# Fitting a nanobody to a ribosome-associated protein

This site asks a binder to cover acidic side chains that lie among an arginine, a histidine, leucines and prolines. Burying the nonpolar groups is favorable, but a carboxylate that gives up its water needs polar partners in return. The target is the sigma 54 modulation protein / S30EA ribosomal protein from Actinomycetes, and the binder is a 118-residue nanobody.

Target sequence: MSEPQDARTGILDEVLHLSGGFSEADRPWVREALSGLVPHLSRWDPESMLLDVSVKHRDGKEQQVTLRAELPGYPPLVAKATERNLERAMAEAKRQLIQQIEDEKKKREPKSNRLLRKKMT

Starting nanobody: EVQLVESGGGLVQPGGSLTLSCAASGFTVSESAMAWYRQAPGKKRELVAAIFLDGYTIYMDSVKGRFTISRDNAKNSVYLQMNSLRAEDTAVYYCARKSSPGSLKASWGQGTLVTVSS

The predicted pose of the binder on its target:
């Protein structure tokens, strides 16, 4: 059957670094869990960014996932979530990072340029 | 003009050590995420170590515990301390400026050759 060669997750293969608490055995499920990030990263060249995920207190009562991103033109982005369930911590950290990316994107959208071009399209 | 000049490569025996240096000009190293990459003949370039803008560091698994990336802001330089070198560490090592608020593209040095041979 088809391999998990989803074009949506291909960029994560290039930029996602797994560190503290994760191993390569975790990569398939972490990639799937973070696949929702891909649309938010598509504007950048993969060679220009850094993305890291780590976990502390894995298998404990307070599993803390940290996502870190260095994206060109943006300040450093760090999202942390603590949950008893690892998958929930991952999902919450992902949601927070997406929110930070979109907030920075909105700060950089020139409203006047959008309004001026609207008439022609 | 951004320039990155690597130095410190050479021939070393297995188990030996080398310190690679990357002298930067045209920007301040504390204002960018910085990384070391390596490329062996016939292989894809791979990330070895990176230091994030806030000082957080990451390492590829095969070098963790043996290599250390650091910045020296006074010398505007980035270093890679390489200990317990192995034959598979043989490669051209490149310094890269990854991300910064004012840059849309990574910048690369010319590379320095490290050969680990008995």
């Amino acid at each position: 059957m088809s391999e998990p060669q989803d074009a949506r997750t291909g960029i994560l293969d290039e930029v996602l670094h797994l560190s503290g608490g994760f191993s390569e055995a975790d990569r398939p499920w972490v990639r799937e869990a973070l696949s929702g990030l891909v649309p938010h990263l598509s504007r950048w060249d993969p060679e220009s960014m850094l993305l890291d995920v780590s976990v502390k207190h894995r298998d404990g009562k307070e599993q803390q996932v940290t996502l870190r991103a260095e994206l060109p033109g943006y300040p450093p982005l760090v999202a942390k979530a603590t949950e008893r369930n690892l998958e929930r911590a991952m999902a919450e950290a992902k949601r927070q990072l997406i929110q930070q990316i979109e907030d920075e994107k909105k700060k950089r959208e020139p409203k006047s340029n959008r309004l001026l071009r609207k008439k022609m399209t | 003009e951004v320039q990155l000049v690597e130095s410190g490569g050479g021939l070393v025996q297995p188990g030996g050590s080398l310190t690679l240096s990357c002298a930067a000009s045209g920007f301040t190293v504390s204002e960018s995420a910085m990384a070391w990459y390596r490329q062996a003949p016939g292989k894809k370039r791979e990330l070895v170590a990176a230091i994030f803008l806030d000082g957080y560091t990451i390492y590829m698994d095969s070098v963790k515990g043996r290599f250390t990336i650091s910045r020296d802001n006074a010398k505007n330089s980035v270093y890679l301390q390489m200990n317990s070198l192995r034959a598979e560490d043989t490669a051209v090592y490149y310094c890269a400026r990854k991300s910064s608020p004012g840059s849309l593209k990574a910048s690369w040095g010319q590379g320095t050759l490290v050969t680990v041979s008995s």

All structures and outcomes here are computed predictions, not experimental measurements. Numbering runs sequentially along each chain and follows no antibody scheme. Every edit is made to the best nanobody so far, called the baseline.

## 1. S99H/S103H

In CDR3, Ser99 hydrogen-bonds to target Glu70 and rests against it, Leu71 and Pro72, while the binder's Ser103 only grazes target Pro72 and Gly73. Predicted binding with S99H/S103H improves, and this design becomes the baseline. His99 keeps the serine's contacts, His103 finds no lasting partner, and the backbone of binder Leu104 gains a hydrogen bond to target Ser48. The loop may sit better, though neither edit can be credited alone.

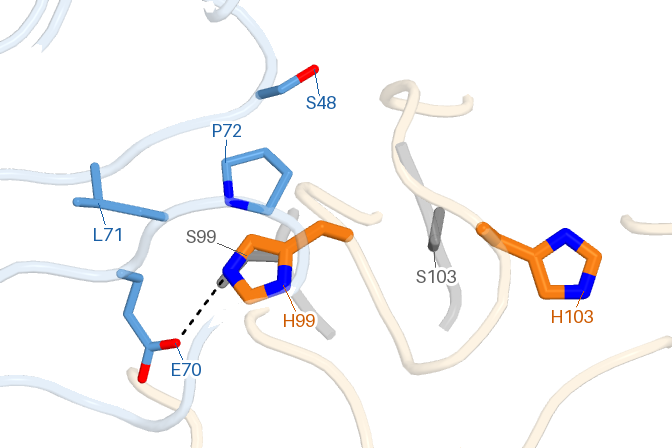
S99H/S103H near target Ser48, Glu70, Leu71 and Pro72, with old side chains gray, new ones orange and target residues blue. Each close-up shows one of several predicted models, with close polar atoms joined by dashes; the description keeps to bonds found in a majority of the models.

## 2. F52N/L104N

Phe52 in CDR2 lies across target Leu50, Arg68 and Glu70; Leu104 in CDR3 touches target Pro72 besides bonding to Ser48. Judged against the baseline, F52N/L104N confers greatly diminished predicted binding. No reliable bound arrangement emerges. Replacing nonpolar side chains with amides plausibly sacrifices packing.

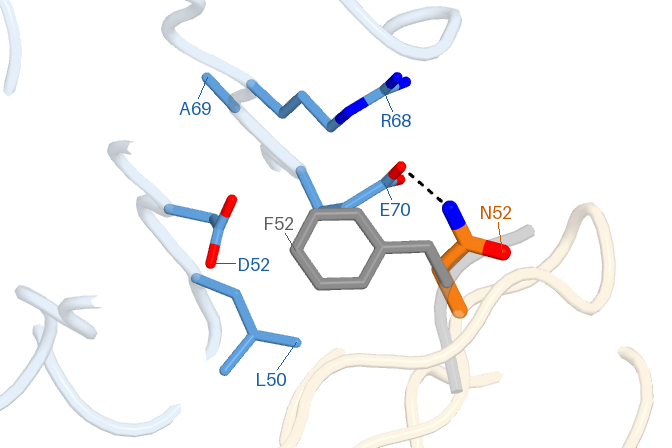
F52N beside target Leu50, Arg68 and Glu70.

## 3. S32A

Ser32 in CDR1 makes no persistent contact with the target. For S32A, computed binding is much lower. Ala32 makes none either, so the contacts do not explain the loss. The hydroxyl might support the binder's own loop shape.

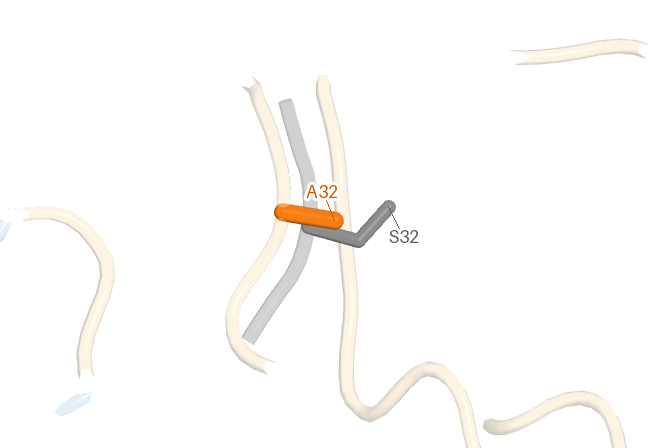
S32A, with no target residue near enough to draw.

## 4. F52I/L53V

Phe52 covers target Leu50, Arg68 and Glu70; its CDR2 neighbor Leu53 touches target Pro76 and hydrogen-bonds through its backbone to Glu70. F52I/L53V is predicted to be harmful to binding. Ile52 packs only against Glu70, which Val53 merely brushes. Binder Ala50 leaves target Leu50, although binder Lys98 gains a bond to the backbone of target Met49. A looser CDR2 probably accounts for the decline.

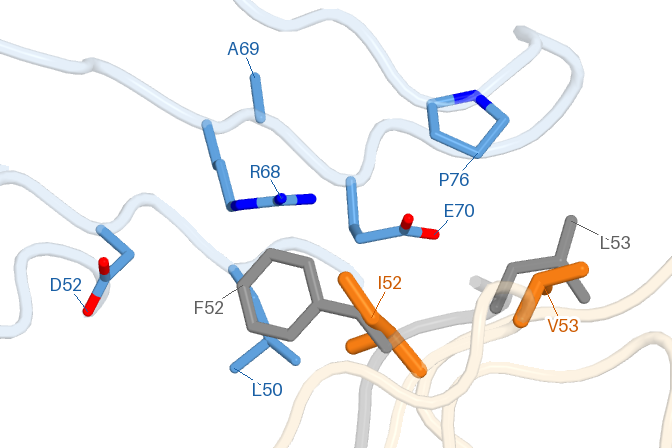
F52I/L53V among target Leu50, Arg68, Glu70 and Pro76.

## 5. L53T/K105H

Leu53 meets target Pro76 and offers Glu70 a backbone hydrogen bond, while Lys105 in CDR3 skims target Ser48. The L53T/K105H variant is expected to associate more readily than the baseline, and both edits carry forward. Thr53 preserves the leucine's contacts and adds a side-chain hydrogen bond to Glu70; His105 still only skims Ser48. Giving the carboxylate a hydroxyl partner is an attractive explanation, but the edits are not separated.

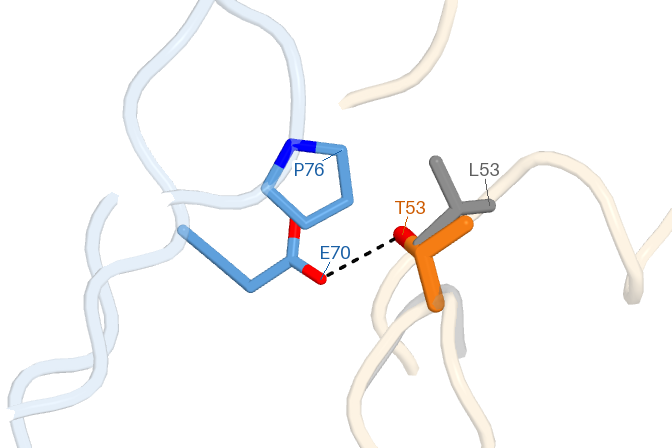
L53T next to target Glu70 and Pro76.

## 6. A33K/L104A

Ala33 in CDR1 sits against target Glu70, and binder Leu104 contacts target Ser48 and Pro72. Modelled binding with A33K/L104A worsens sharply. The binder cannot be placed with confidence. Lysine may be too long for the alanine's space despite its complementary charge, although L104A could also contribute.

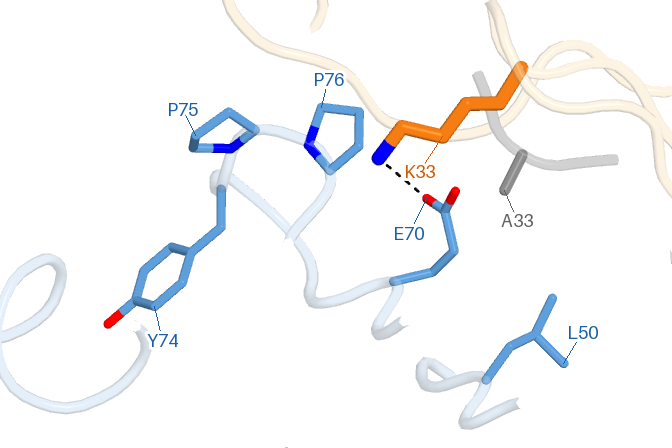
A33K near target Leu50, Glu70 and Pro76.

## 7. T53P/H99S

Binder Thr53 and His99 each hydrogen-bond to target Glu70, the former also touching Pro76 and the latter Leu71 and Pro72. Against the baseline, T53P/H99S confers much weaker predicted binding. The binder shifts: Pro53 retains only Pro76, Ser99 bonds to target Glu70 and the Tyr74 backbone without the histidine's packing, and binder Leu104 loses its contacts. Proline has neither a backbone NH nor a hydroxyl to offer Glu70, which is probably part of the cost.

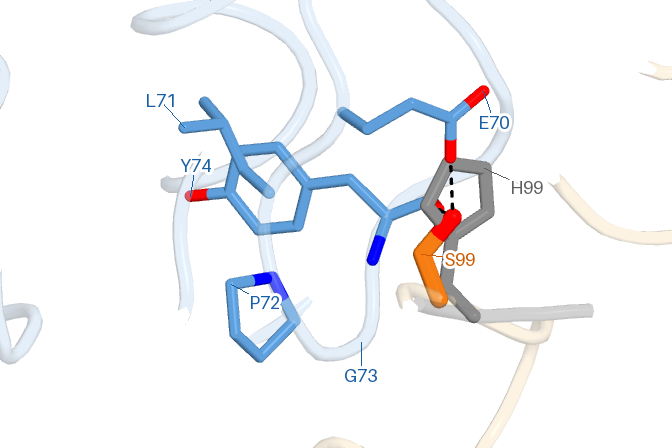
H99S near target Glu70, Pro72 and Tyr74, with the old binder superimposed on the new pose.

## 8. H99Y

His99 combines a hydrogen bond to target Glu70 with packing from Glu70 through Pro72. For H99Y, predicted binding is far lower. Tyr99 lies against target Ser48, Leu71 and Pro72 but no longer engages Glu70. An aromatic ring seems insufficient here unless it also places a polar group by the carboxylate.

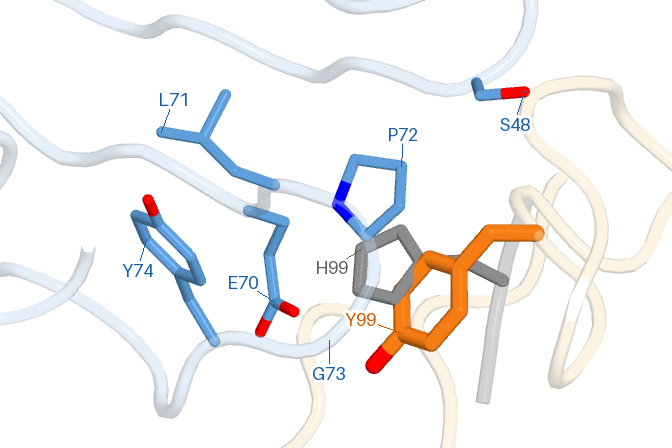
H99Y with target Ser48, Glu70, Leu71 and Pro72.

## 9. F52I/Y56L

In CDR2, Phe52 covers target Leu50 and Arg68 through Glu70, while Tyr56 hydrogen-bonds to target Asp52 and leans on it and Arg68. F52I/Y56L is computed to be very harmful to binding. There is no trustworthy complex to inspect. Branched aliphatic side chains may cover these strands less well than flat rings, and leucine cannot replace the tyrosine's hydroxyl.

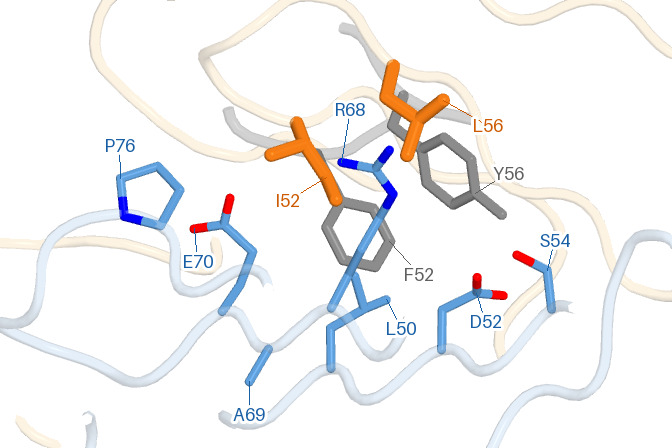
F52I/Y56L over target Leu50, Asp52, Arg68 and Glu70.

## 10. A33T/T53I

Ala33 touches target Glu70, which binder Thr53 holds through backbone and hydroxyl while resting on target Pro76. The A33T/T53I variant is predicted to associate far less readily than the baseline. Thr33 gains a hydrogen bond to Glu70, but Ile53 keeps only Pro76. A new donor at binder position 33 apparently does not make up for the bonding lost at 53.

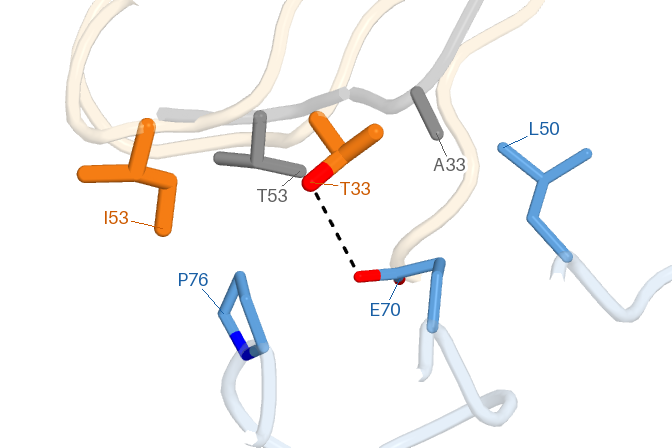
A33T/T53I around target Leu50, Glu70 and Pro76.

## 11. L104P

Leu104 contacts target Pro72 and uses its backbone to bond to Ser48. Predicted binding with L104P improves, giving a new baseline. Pro104 keeps the Ser48 bond but gives up Pro72, and binder Thr53 moves its packing from target Pro76 to Glu70. The contacts offer no clear explanation; proline may stiffen CDR3 in a suitable shape.

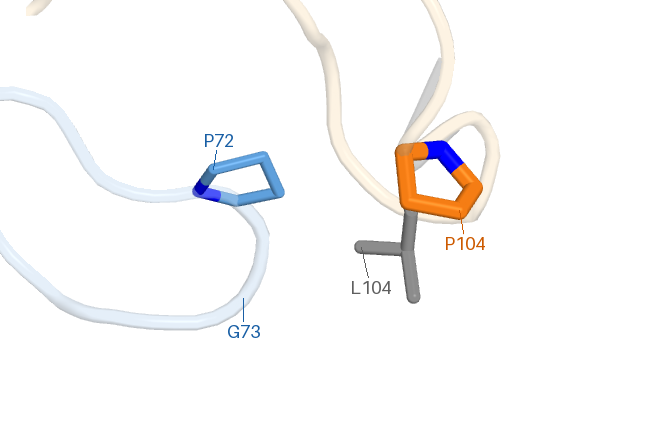
L104P beside target Pro72 and Gly73.

## 12. I58H/H99I

Ile58 in CDR2 rests on target His17 and Asp52; binder His99 engages target Glu70, Leu71 and Pro72. Relative to the baseline, I58H/H99I confers greatly reduced computed binding. His58 gains hydrogen bonds to target Ser19 and Asp52, but binder Tyr59 loses its backbone bond to His17. Ile99 abandons Glu70 and scarcely reaches the adjoining loop. That loss echoes H99Y, though either edit could be responsible.

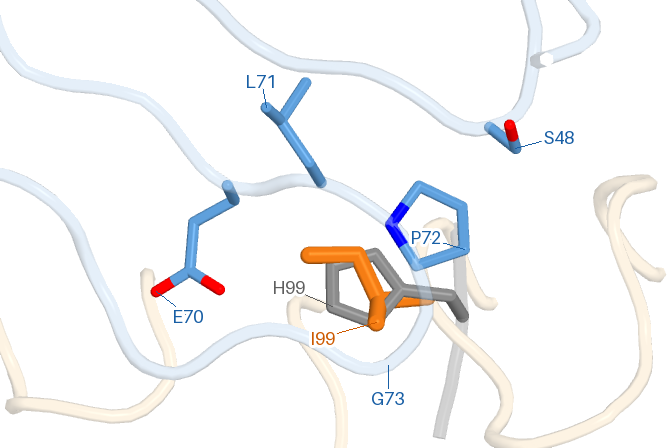
H99I near target Glu70, Leu71, Pro72 and Gly73.

## 13. F52T

The Phe52 ring spans target Leu50, Arg68 and Glu70. For F52T, modelled binding is lower. Thr52 reaches only Glu70. Because this edit stands alone, it supports the inference that the ring's breadth matters.

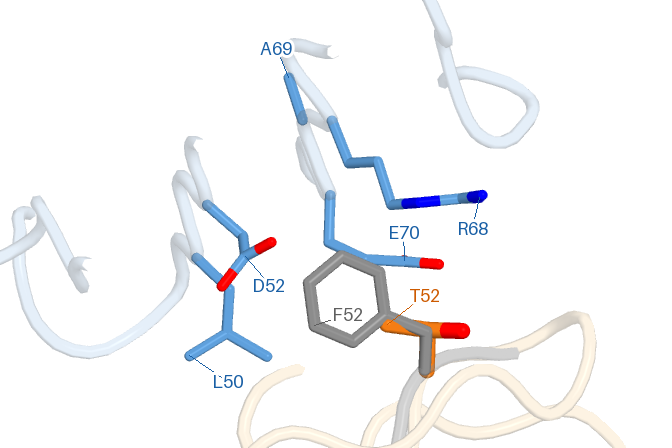
F52T facing target Leu50, Arg68 and Glu70.

## 14. K98R

Lys98 in CDR3 hydrogen-bonds to the backbone of target Glu47, bonds through its own backbone to Ser48, and lies along Ser48 and Leu50. K98R is predicted to be highly detrimental to binding. No dependable placement results. The charge is conserved, so the broader guanidinium group may simply not fit where the amine does.

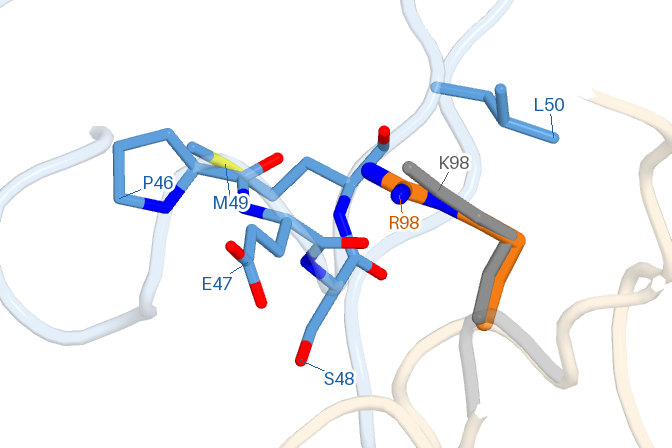
K98R near target Glu47, Ser48 and Leu50, with the variant superimposed on the earlier design's pose.

## 15. K98S

This edit shortens Lys98, which contacts target Glu47, Ser48 and Leu50. The K98S variant is expected to associate much less readily than the baseline. Its bound position is uncertain. Serine, short and uncharged, probably cannot reach the Glu47 backbone or cover Leu50.

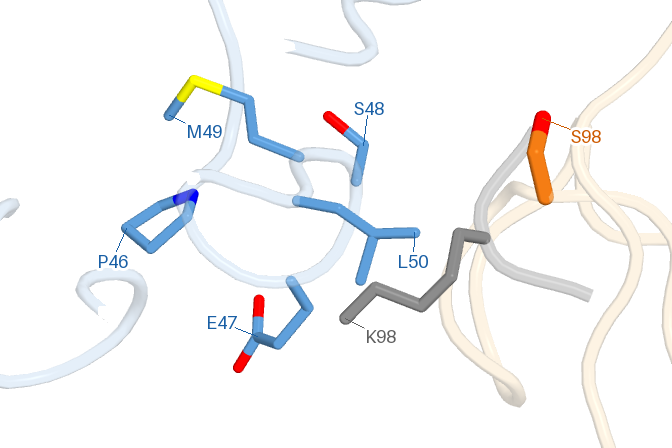
K98S alongside target Glu47, Ser48 and Leu50.

## 16. K98R/H99S

Together, Lys98 and His99 bridge the target's Glu47 to Leu50 and Glu70 to Pro72 segments. Computed binding with K98R/H99S worsens greatly, so the baseline stands. Again no convincing complex forms. A smaller neighbor does not rescue the arginine, which is damaging by itself.

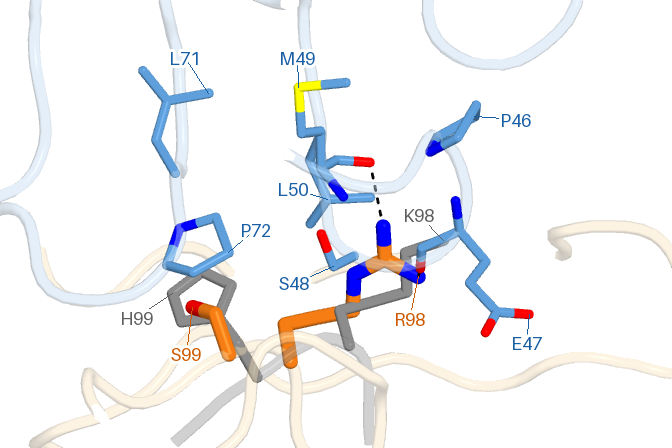
K98R/H99S near target Glu47, Ser48, Leu50, Leu71 and Pro72.

## What this target wants from a binder

The best is design 11, which carries L53T/S99H/S103H/L104P/K105H. Its interface is confidently modelled, and it is predicted to bind far better than the starting nanobody.

Final sequence: EVQLVESGGGLVQPGGSLTLSCAASGFTVSESAMAWYRQAPGKKRELVAAIFTDGYTIYMDSVKGRFTISRDNAKNSVYLQMNSLRAEDTAVYYCARKHSPGHPHASWGQGTLVTVSS

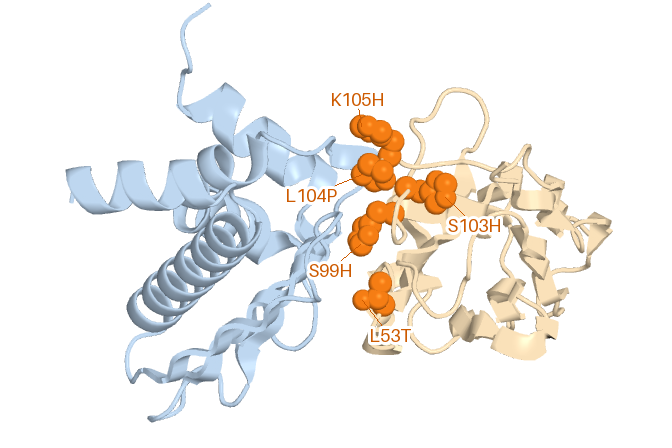
The whole final complex, with the target pale blue, the binder pale orange and side chains that differ from the start as orange spheres.

The predictions favor well-placed hydrogen-bond donors around target Glu70: threonine at binder position 53 and histidine at 99, with a small alanine at 33. Over the target's Leu50, Asp52 and Arg68, they favor the binder's aromatic Phe52 and Tyr56, although only Phe52 is tested alone. Along the helical Glu47 and Ser48 of the target, they favor lysine at binder position 98 and proline at 104, whose backbone supplies the contact.

They disfavor shrinking Phe52, replacing Lys98 with arginine or serine, and giving up the Glu70 bonds made by positions 53 and 99. They also favor keeping the binder's Ser32, a reminder that a residue with no lasting target contact is not necessarily free to change.